Designing a minibinder for a Bacteroidales nucleotidyltransferase domain

A phenylalanine sits in a loop of our target, a polymerase beta nucleotidyltransferase domain-containing protein from Bacteroidales. Nearby lie a second, largely hydrophobic loop and a helix lined with aspartates.

The target sequence: MYGLTDNELEKLCNLFRKHEEIEQAVLYGSRAKGNFKPFSDIDITLMGDRLTYNTLSSLSDEIDDLLLPYSVDLSIYGKLKNADLLEHIHRMGIPIFSRPSN

The starting binder, 89 residues long: GLQEFLREFAEIIAEYLGIEEEEVLRAQRKRLRRLMRLAKRRGTSAAPLFAQYALNVARARGPPLSPEEERELKRRASRLVAEEEAAAQ

The predicted pose of the binder on its target:
Amino acid sequence: MYGLTDNELEKLCNLFRKHEEIEQAVLYGSRAKGNFKPFSDIDITLMGDRLTYNTLSSLSDEIDDLLLPYSVDLSIYGKLKNADLLEHIHRMGIPIFSRPSN
Amino acid sequence: GLQEFLREFAEIIAEYLGIEEEEVLRAQRKRLRRLMRLAKRRGTSAAPLFAQYALNVARARGPPLSPEEERELKRRASRLVAEEEAAAQ
């Protein structure tokens, strides 16, 4: 699935779940389009009003602990400014984690 | 130093994947540096981290390996890291 095993995806989602400020995680880029190469990064943008760069730093360290065979590139959706990138995410983005509503 | 170590480690991975060392380095240099920092942050040897990472990459991207080949890959990765750590003392 997107070049990830179900187990790898679940490990990422478990980490997202631990950080309450993450409301949604969206996969984009070559893995979402299905044209990724060997060693292509996994591009994930995070959504949530309380996200900070400290969130990204902590999450990156935790992802390093998973020893995944590829790199995960994290960003905060609300801080992205590139219009072409935002259009791509809107059109091709794949939600891989969504926090349950109350 | 660190740069020579990263090249040697990438060479091991490239062998098991059947691709050029330069391709591994270009794609993975940042990742490998982060693994070194992870070991330092934990206060532990980097050898088991690099060994498991090499195995994870080979399993994900290379031809199937026998259990003996997987053990040898881990031994090679561990030995290289241990030699680098010993040389740094």

Every structure here is modelled, and every effect on binding is computed from those models rather than measured.

At the start, binder Leu17, Ala27, Val57 and Arg61 gather around that phenylalanine, Phe39. Binder helix 2 offers arginines to target Asp61, Asp64 and Asp65, while helix 3 follows the target loop from Leu67 to Tyr70. All substitutions are made in the best binder so far, the parent.

What happens if we combine L17F, L38P, R42L and V57F? Predicted affinity is lower. The design has no reliable placement on the target, so its contacts are unknown. Proline may disrupt helix 2, leucine cannot reproduce the salt bridge from Arg42 to target Asp65, and the new rings could crowd target Phe39.

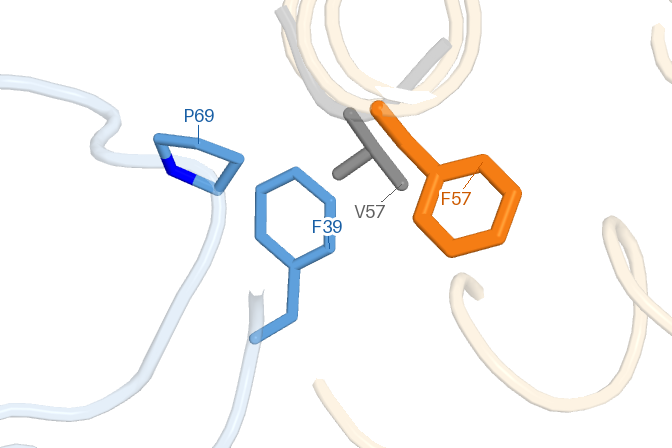
V57F beside target Phe39 and Pro69, with the old side chain gray, the new one orange and target residues blue. The close-ups each come from a single predicted structure, whose polar contacts are dashed; the text follows the consensus of the predictions, so the two can differ.

How about Q52I and N56Y, both in helix 3? This design comes out behind in the prediction, with its pose uncertain. In the parent, Gln52 rests against target Leu67 and Asn56 hydrogen-bonds to that residue's backbone, a bond the much longer tyrosine probably cannot keep.

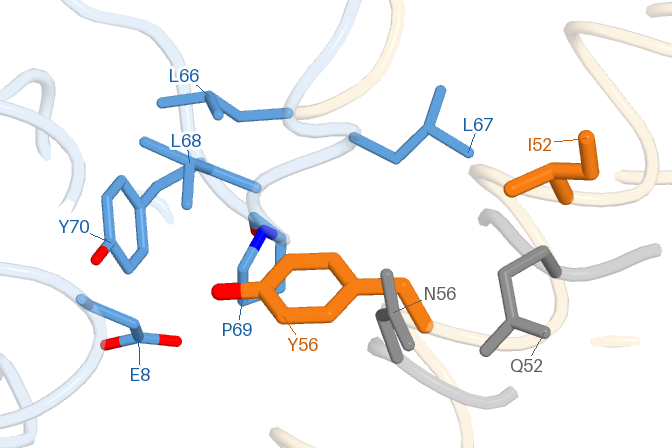
N56Y and Q52I, laid onto the parent's pose, near target Leu67, Leu68 and Pro69.

What do L38M and R42V do in helix 2? Together they are predicted to be deleterious. Both original residues meet target Asp65, and valine lacks the charge to pair with it. That is a plausible cost, though no dependable pose is available to check.

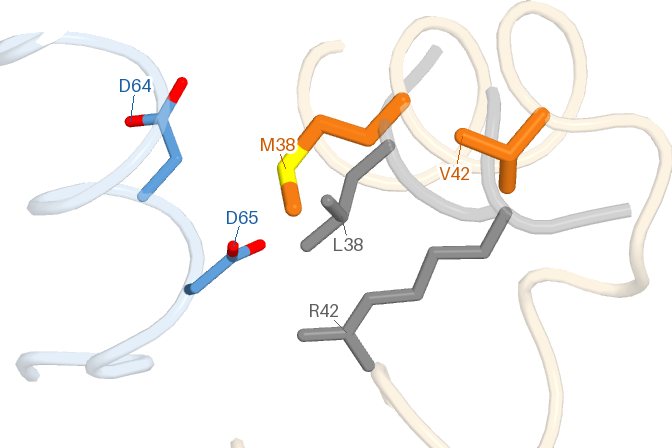
L38M and R42V beside target Asp64 and Asp65.

And R61F alone, in helix 3? Predicted affinity is far higher, and this design becomes the parent. Arg61 touches target Phe39 and Tyr70 but lies close to the binder's own positive Arg31. Phe61 keeps those target neighbors and adds Pro38 and Pro69, so it likely both relieves repulsion and suits a patch made of rings. Elsewhere, binder Ile13 reaches target Phe39, Leu17 meets target Pro38, and Arg31 hydrogen-bonds to the backbone of target Tyr70.

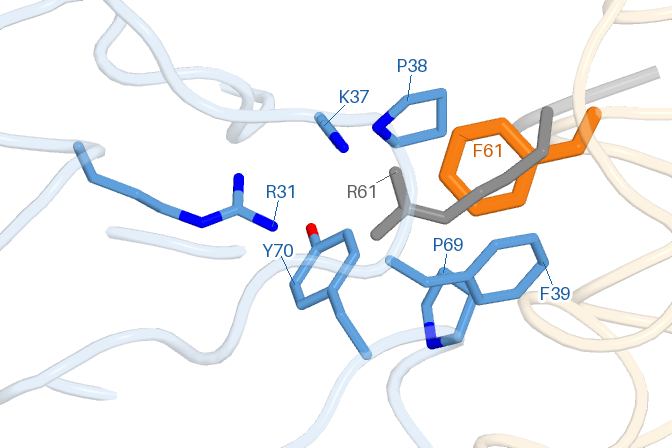
R61F among target Pro38, Phe39, Pro69 and Tyr70.

Where do A27L and L38M take us? The design is inferior by the score. Leu27 touches target Phe39 as alanine does, and Met38 extends leucine's contact with target Asp61 to Asp64 and Asp65. These contacts do not explain the decline.

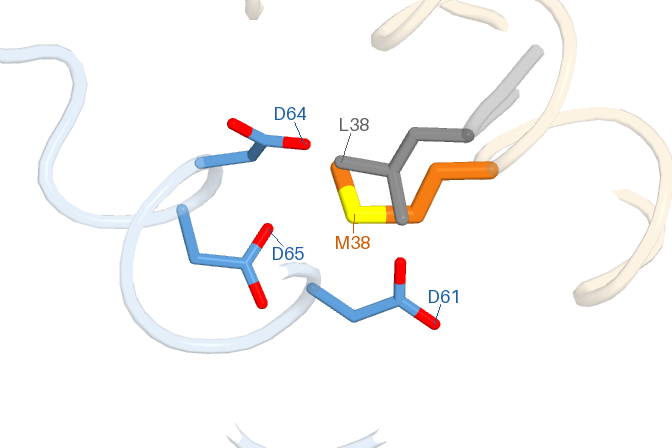
L38M beside target Asp61, Asp64 and Asp65.

What if L17E in helix 1 accompanies A27V? The result is less likely to bind, by the model. Val27 still meets target Phe39, but Glu17 only grazes target Pro38, where leucine makes full contact. That loss may outweigh new contacts from binder Ile19 to target Pro38 and from Arg31 to target Leu67, though valine could share the blame.

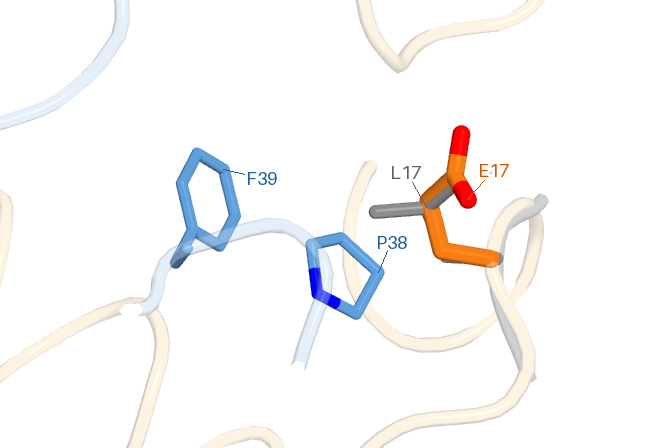
L17E near target Pro38 and Phe39.

What should we expect from I12T, Q28V, K74R and S78A? The set is predicted to be neutral, and the parent stays. These positions in helices 1, 2 and 4 make no lasting contact with the target before or after.

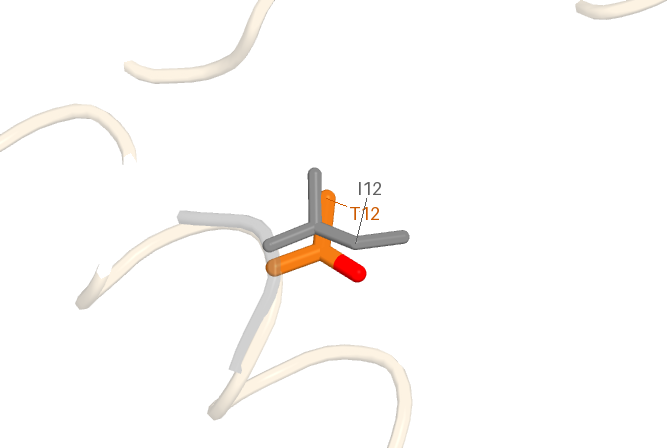
I12T, with no target residue near enough to draw.

How does I13L fare with A60K? The pair comes out ahead in the prediction and is carried forward. In helix 3, Lys60 keeps alanine's contact with target Pro69, and also lies against target Tyr70 and hydrogen-bonds to it. Leu13 retreats to the edge of target Phe39. Binder Lys30 gains a salt bridge to target Asp73, and both it and Arg31 now touch target Ser71, although Arg31 loses its bond to the Tyr70 backbone. Lysine's reach is an appealing explanation, but neither substitution is tested alone.

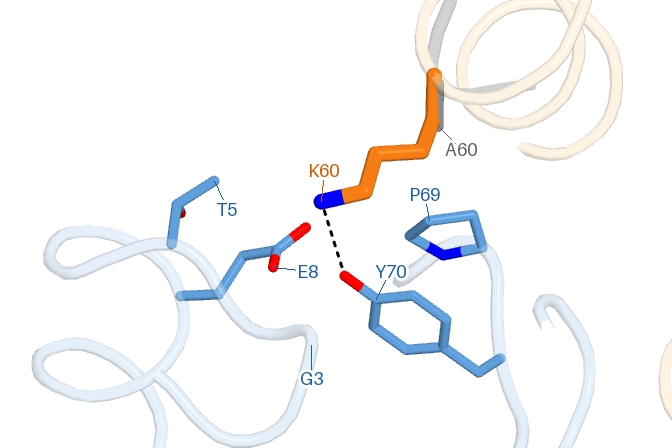
A60K beside target Pro69 and Tyr70.

What follows from A27Q with R42K? Predicted affinity is far lower. Lys42 preserves the salt bridge to target Asp65, and Gln27 still touches target Phe39. However, binder Ile19 and Val24 lose Phe39, and Leu17 loses target Pro38. Perhaps the larger side chain at 27 pushes its neighbors off this loop.

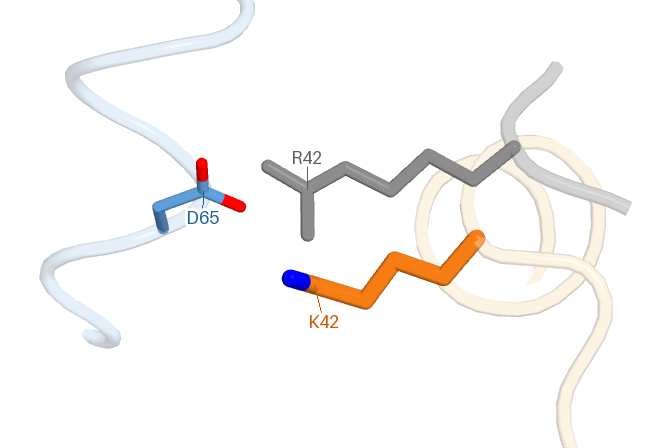
R42K beside target Asp65.

Does I12T matter on its own? Predicted affinity is about the same, and the substitution is not kept. Neither isoleucine nor threonine steadily engages the target here.

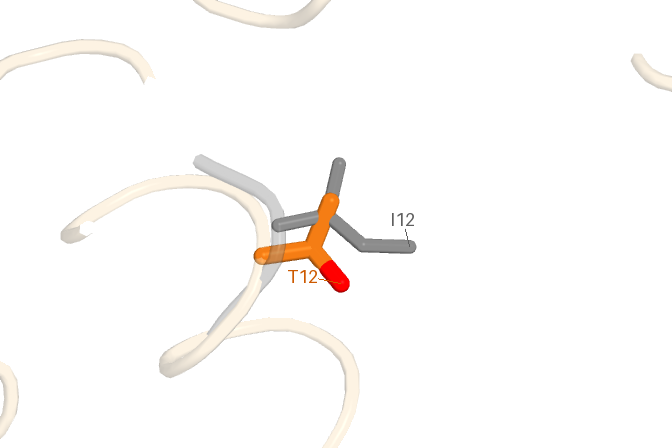
I12T, without any target residue in drawing range.

What about L13K, in helix 1? It is predicted to be strongly deleterious, and the model finds no convincing pose. Leu13 only brushes target Phe39, so lost contact seems too small a cause. More likely, a charge is poorly tolerated in these hydrophobic surroundings.

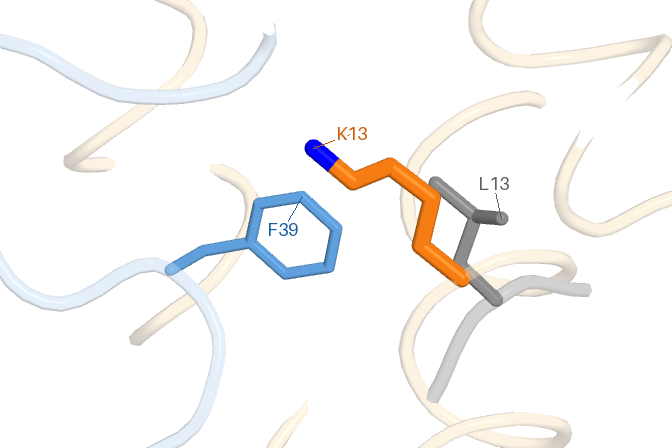
L13K near target Phe39.

How do L13Y and E23D compare with the parent? They come out level in the prediction and are not adopted. Tyr13 settles against target Phe39, and Asp23 in helix 2 forms a salt bridge with target Lys37. Both replace glancing contacts, yet bring no evident net gain.

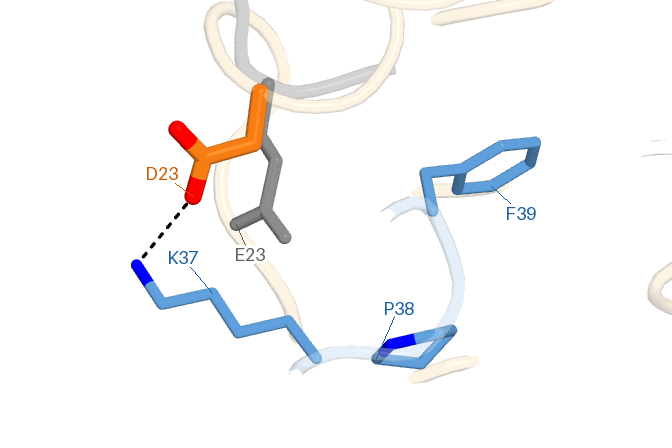
E23D near target Lys37, Pro38 and Phe39.

What does L38P do by itself? The design is far inferior by the score. Leu38 lies across target Asp61, Asp64 and Asp65, whereas proline makes no stable contact, and binder Arg31 loses target Ser71. Lacking a backbone amide hydrogen, proline probably also distorts helix 2.

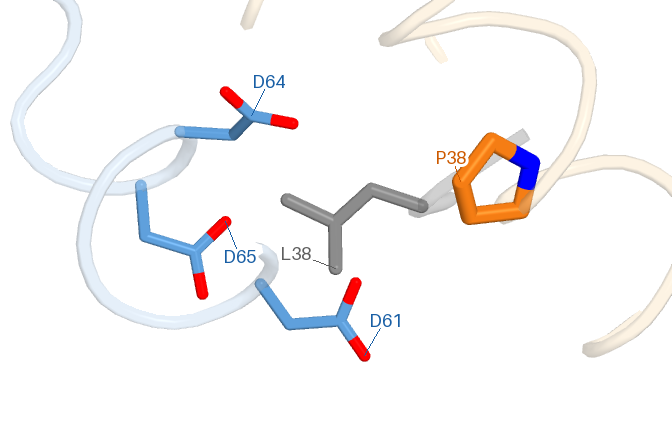
L38P opposite target Asp61, Asp64 and Asp65.

What if we make L17N, I19T, R31Q and R34K together? The combination is predicted to be beneficial and becomes the parent. Asn17 and the loop residue Thr19 retain contact with target Pro38 and Phe39, respectively. Gln31 gives up arginine's salt bridge to target Asp64 and its bond to the Leu68 backbone, and hydrogen-bonds to target Ser71. Lys34 also bonds to Ser71, dropping the bond to target Ser60 and the Asp64 salt bridge while keeping the links to target Asp73 and the Val72 backbone.

Meanwhile, binder Arg26 gains a salt bridge to target Asp41 and a hydrogen bond to the Phe39 backbone. Binder Leu13 gains contact with Phe39 as Val57 loses it. The rearranged polar network may fit better, but no single substitution can claim the credit.

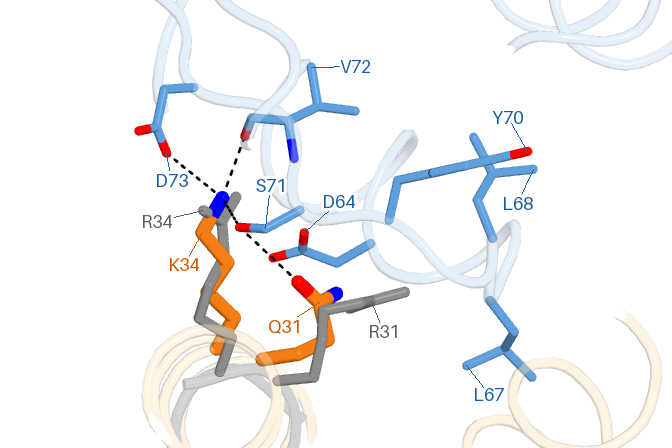
R34K and R31Q near target Asp64, Ser71, Val72 and Asp73.

What difference does the extra carbon of V24L make in helix 2? Predicted affinity is lower. Leucine touches target Phe39 just as valine does, but binder Arg26 loses its links to target Asp41 and the Phe39 backbone. The added bulk may shift the helix against that loop.

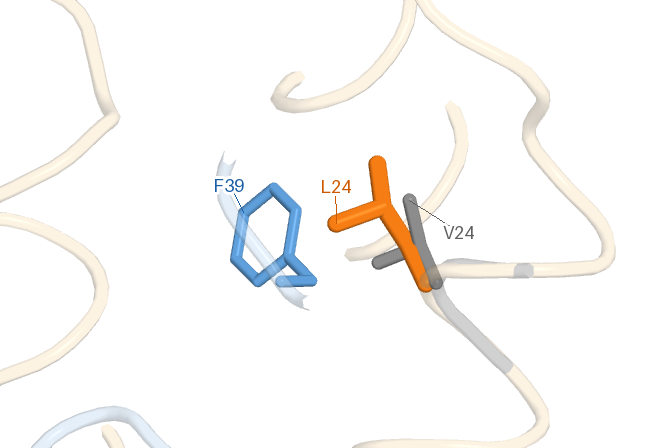
V24L beside target Phe39.

How does the aromatic set E23W, Q31Y, K60F and F61W perform? It comes out far behind in the prediction. Trp23 stays on target Lys37 and adds Ser40 and a bond to the Pro38 backbone. Tyr31 spreads over target Leu67, Tyr70 and Ser71, trading its Ser71 hydrogen bond for one to the Leu68 backbone. Phe60 loses lysine's bond to target Tyr70, and Trp61 leaves that ring while bonding to the target's Pro69 backbone. Binder Arg26 loses its partners and Leu35 loses target Asp64, suggesting that the large rings together disturb the fit.

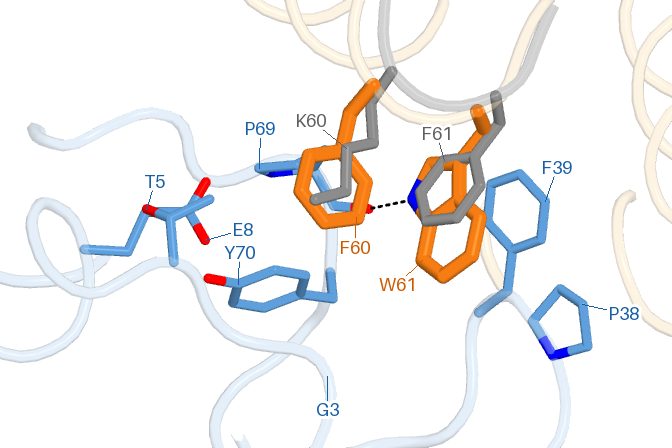
F61W and K60F among target Pro38, Phe39, Pro69 and Tyr70.

And what of E23L, K30H, L38A and L49F? This design is much less likely to bind, by the model, and cannot be placed with confidence. In the parent, Glu23 touches target Lys37, Lys30 pairs with target Asp41 and Asp73, Leu38 covers the acidic helix, and Leu49 in helix 3 meets target Leu67. Disturbing any of these could contribute.

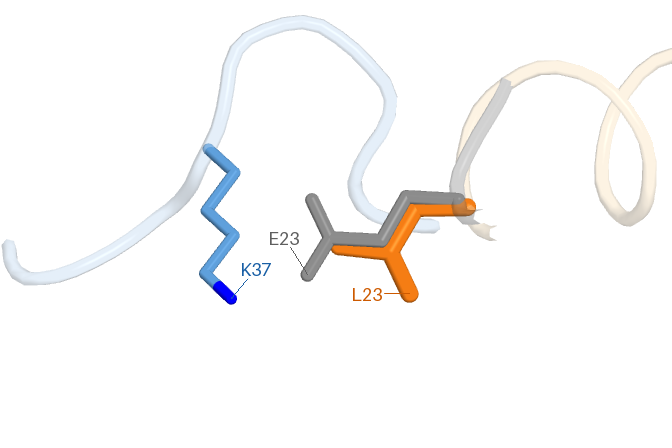
E23L, laid onto the parent's pose, beside target Lys37.

The best design overall therefore carries I13L, L17N, I19T, R31Q, R34K, A60K and R61F. Its predicted affinity is far higher than the starting binder's, and its interface is modelled with confidence.

Its sequence: GLQEFLREFAEILAEYNGTEEEEVLRAQRKQLRKLMRLAKRRGTSAAPLFAQYALNVARKFGPPLSPEEERELKRRASRLVAEEEAAAQ

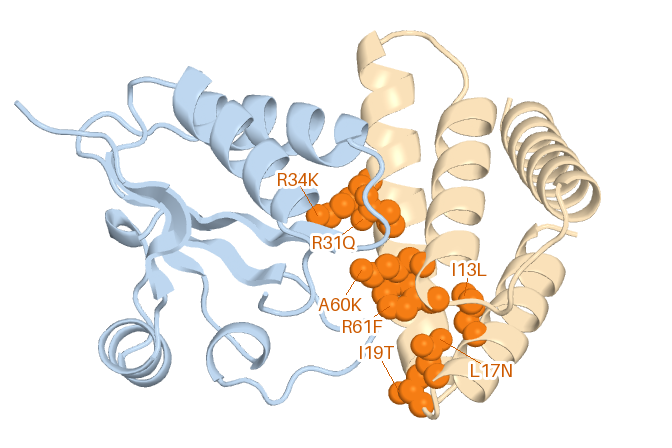
The whole final complex, with the target pale blue, the binder pale orange and side chains that differ from the start as orange spheres.

So what does this target want? Most clearly, the predictions favor phenylalanine at binder position 61, against target Pro38, Phe39, Pro69 and Tyr70. Around Phe39 they prefer an uncharged residue at 13, valine over leucine at 24, and apparently alanine at 27, although that position never changes alone. Binder Lys60, Gln31 and Lys34, each introduced alongside other substitutions, supply hydrogen bonds to target Tyr70 and Ser71. Positive side chains at binder positions 26, 30, 34, 41 and 42 answer the target's aspartates, while Leu38 lies along the acidic helix and Leu49, Gln52 and Asn56 hold target Leu67. The predictions disfavor proline at 38, lysine at 13, extra bulk at 24 or 27, and loading the interface with several large rings at once.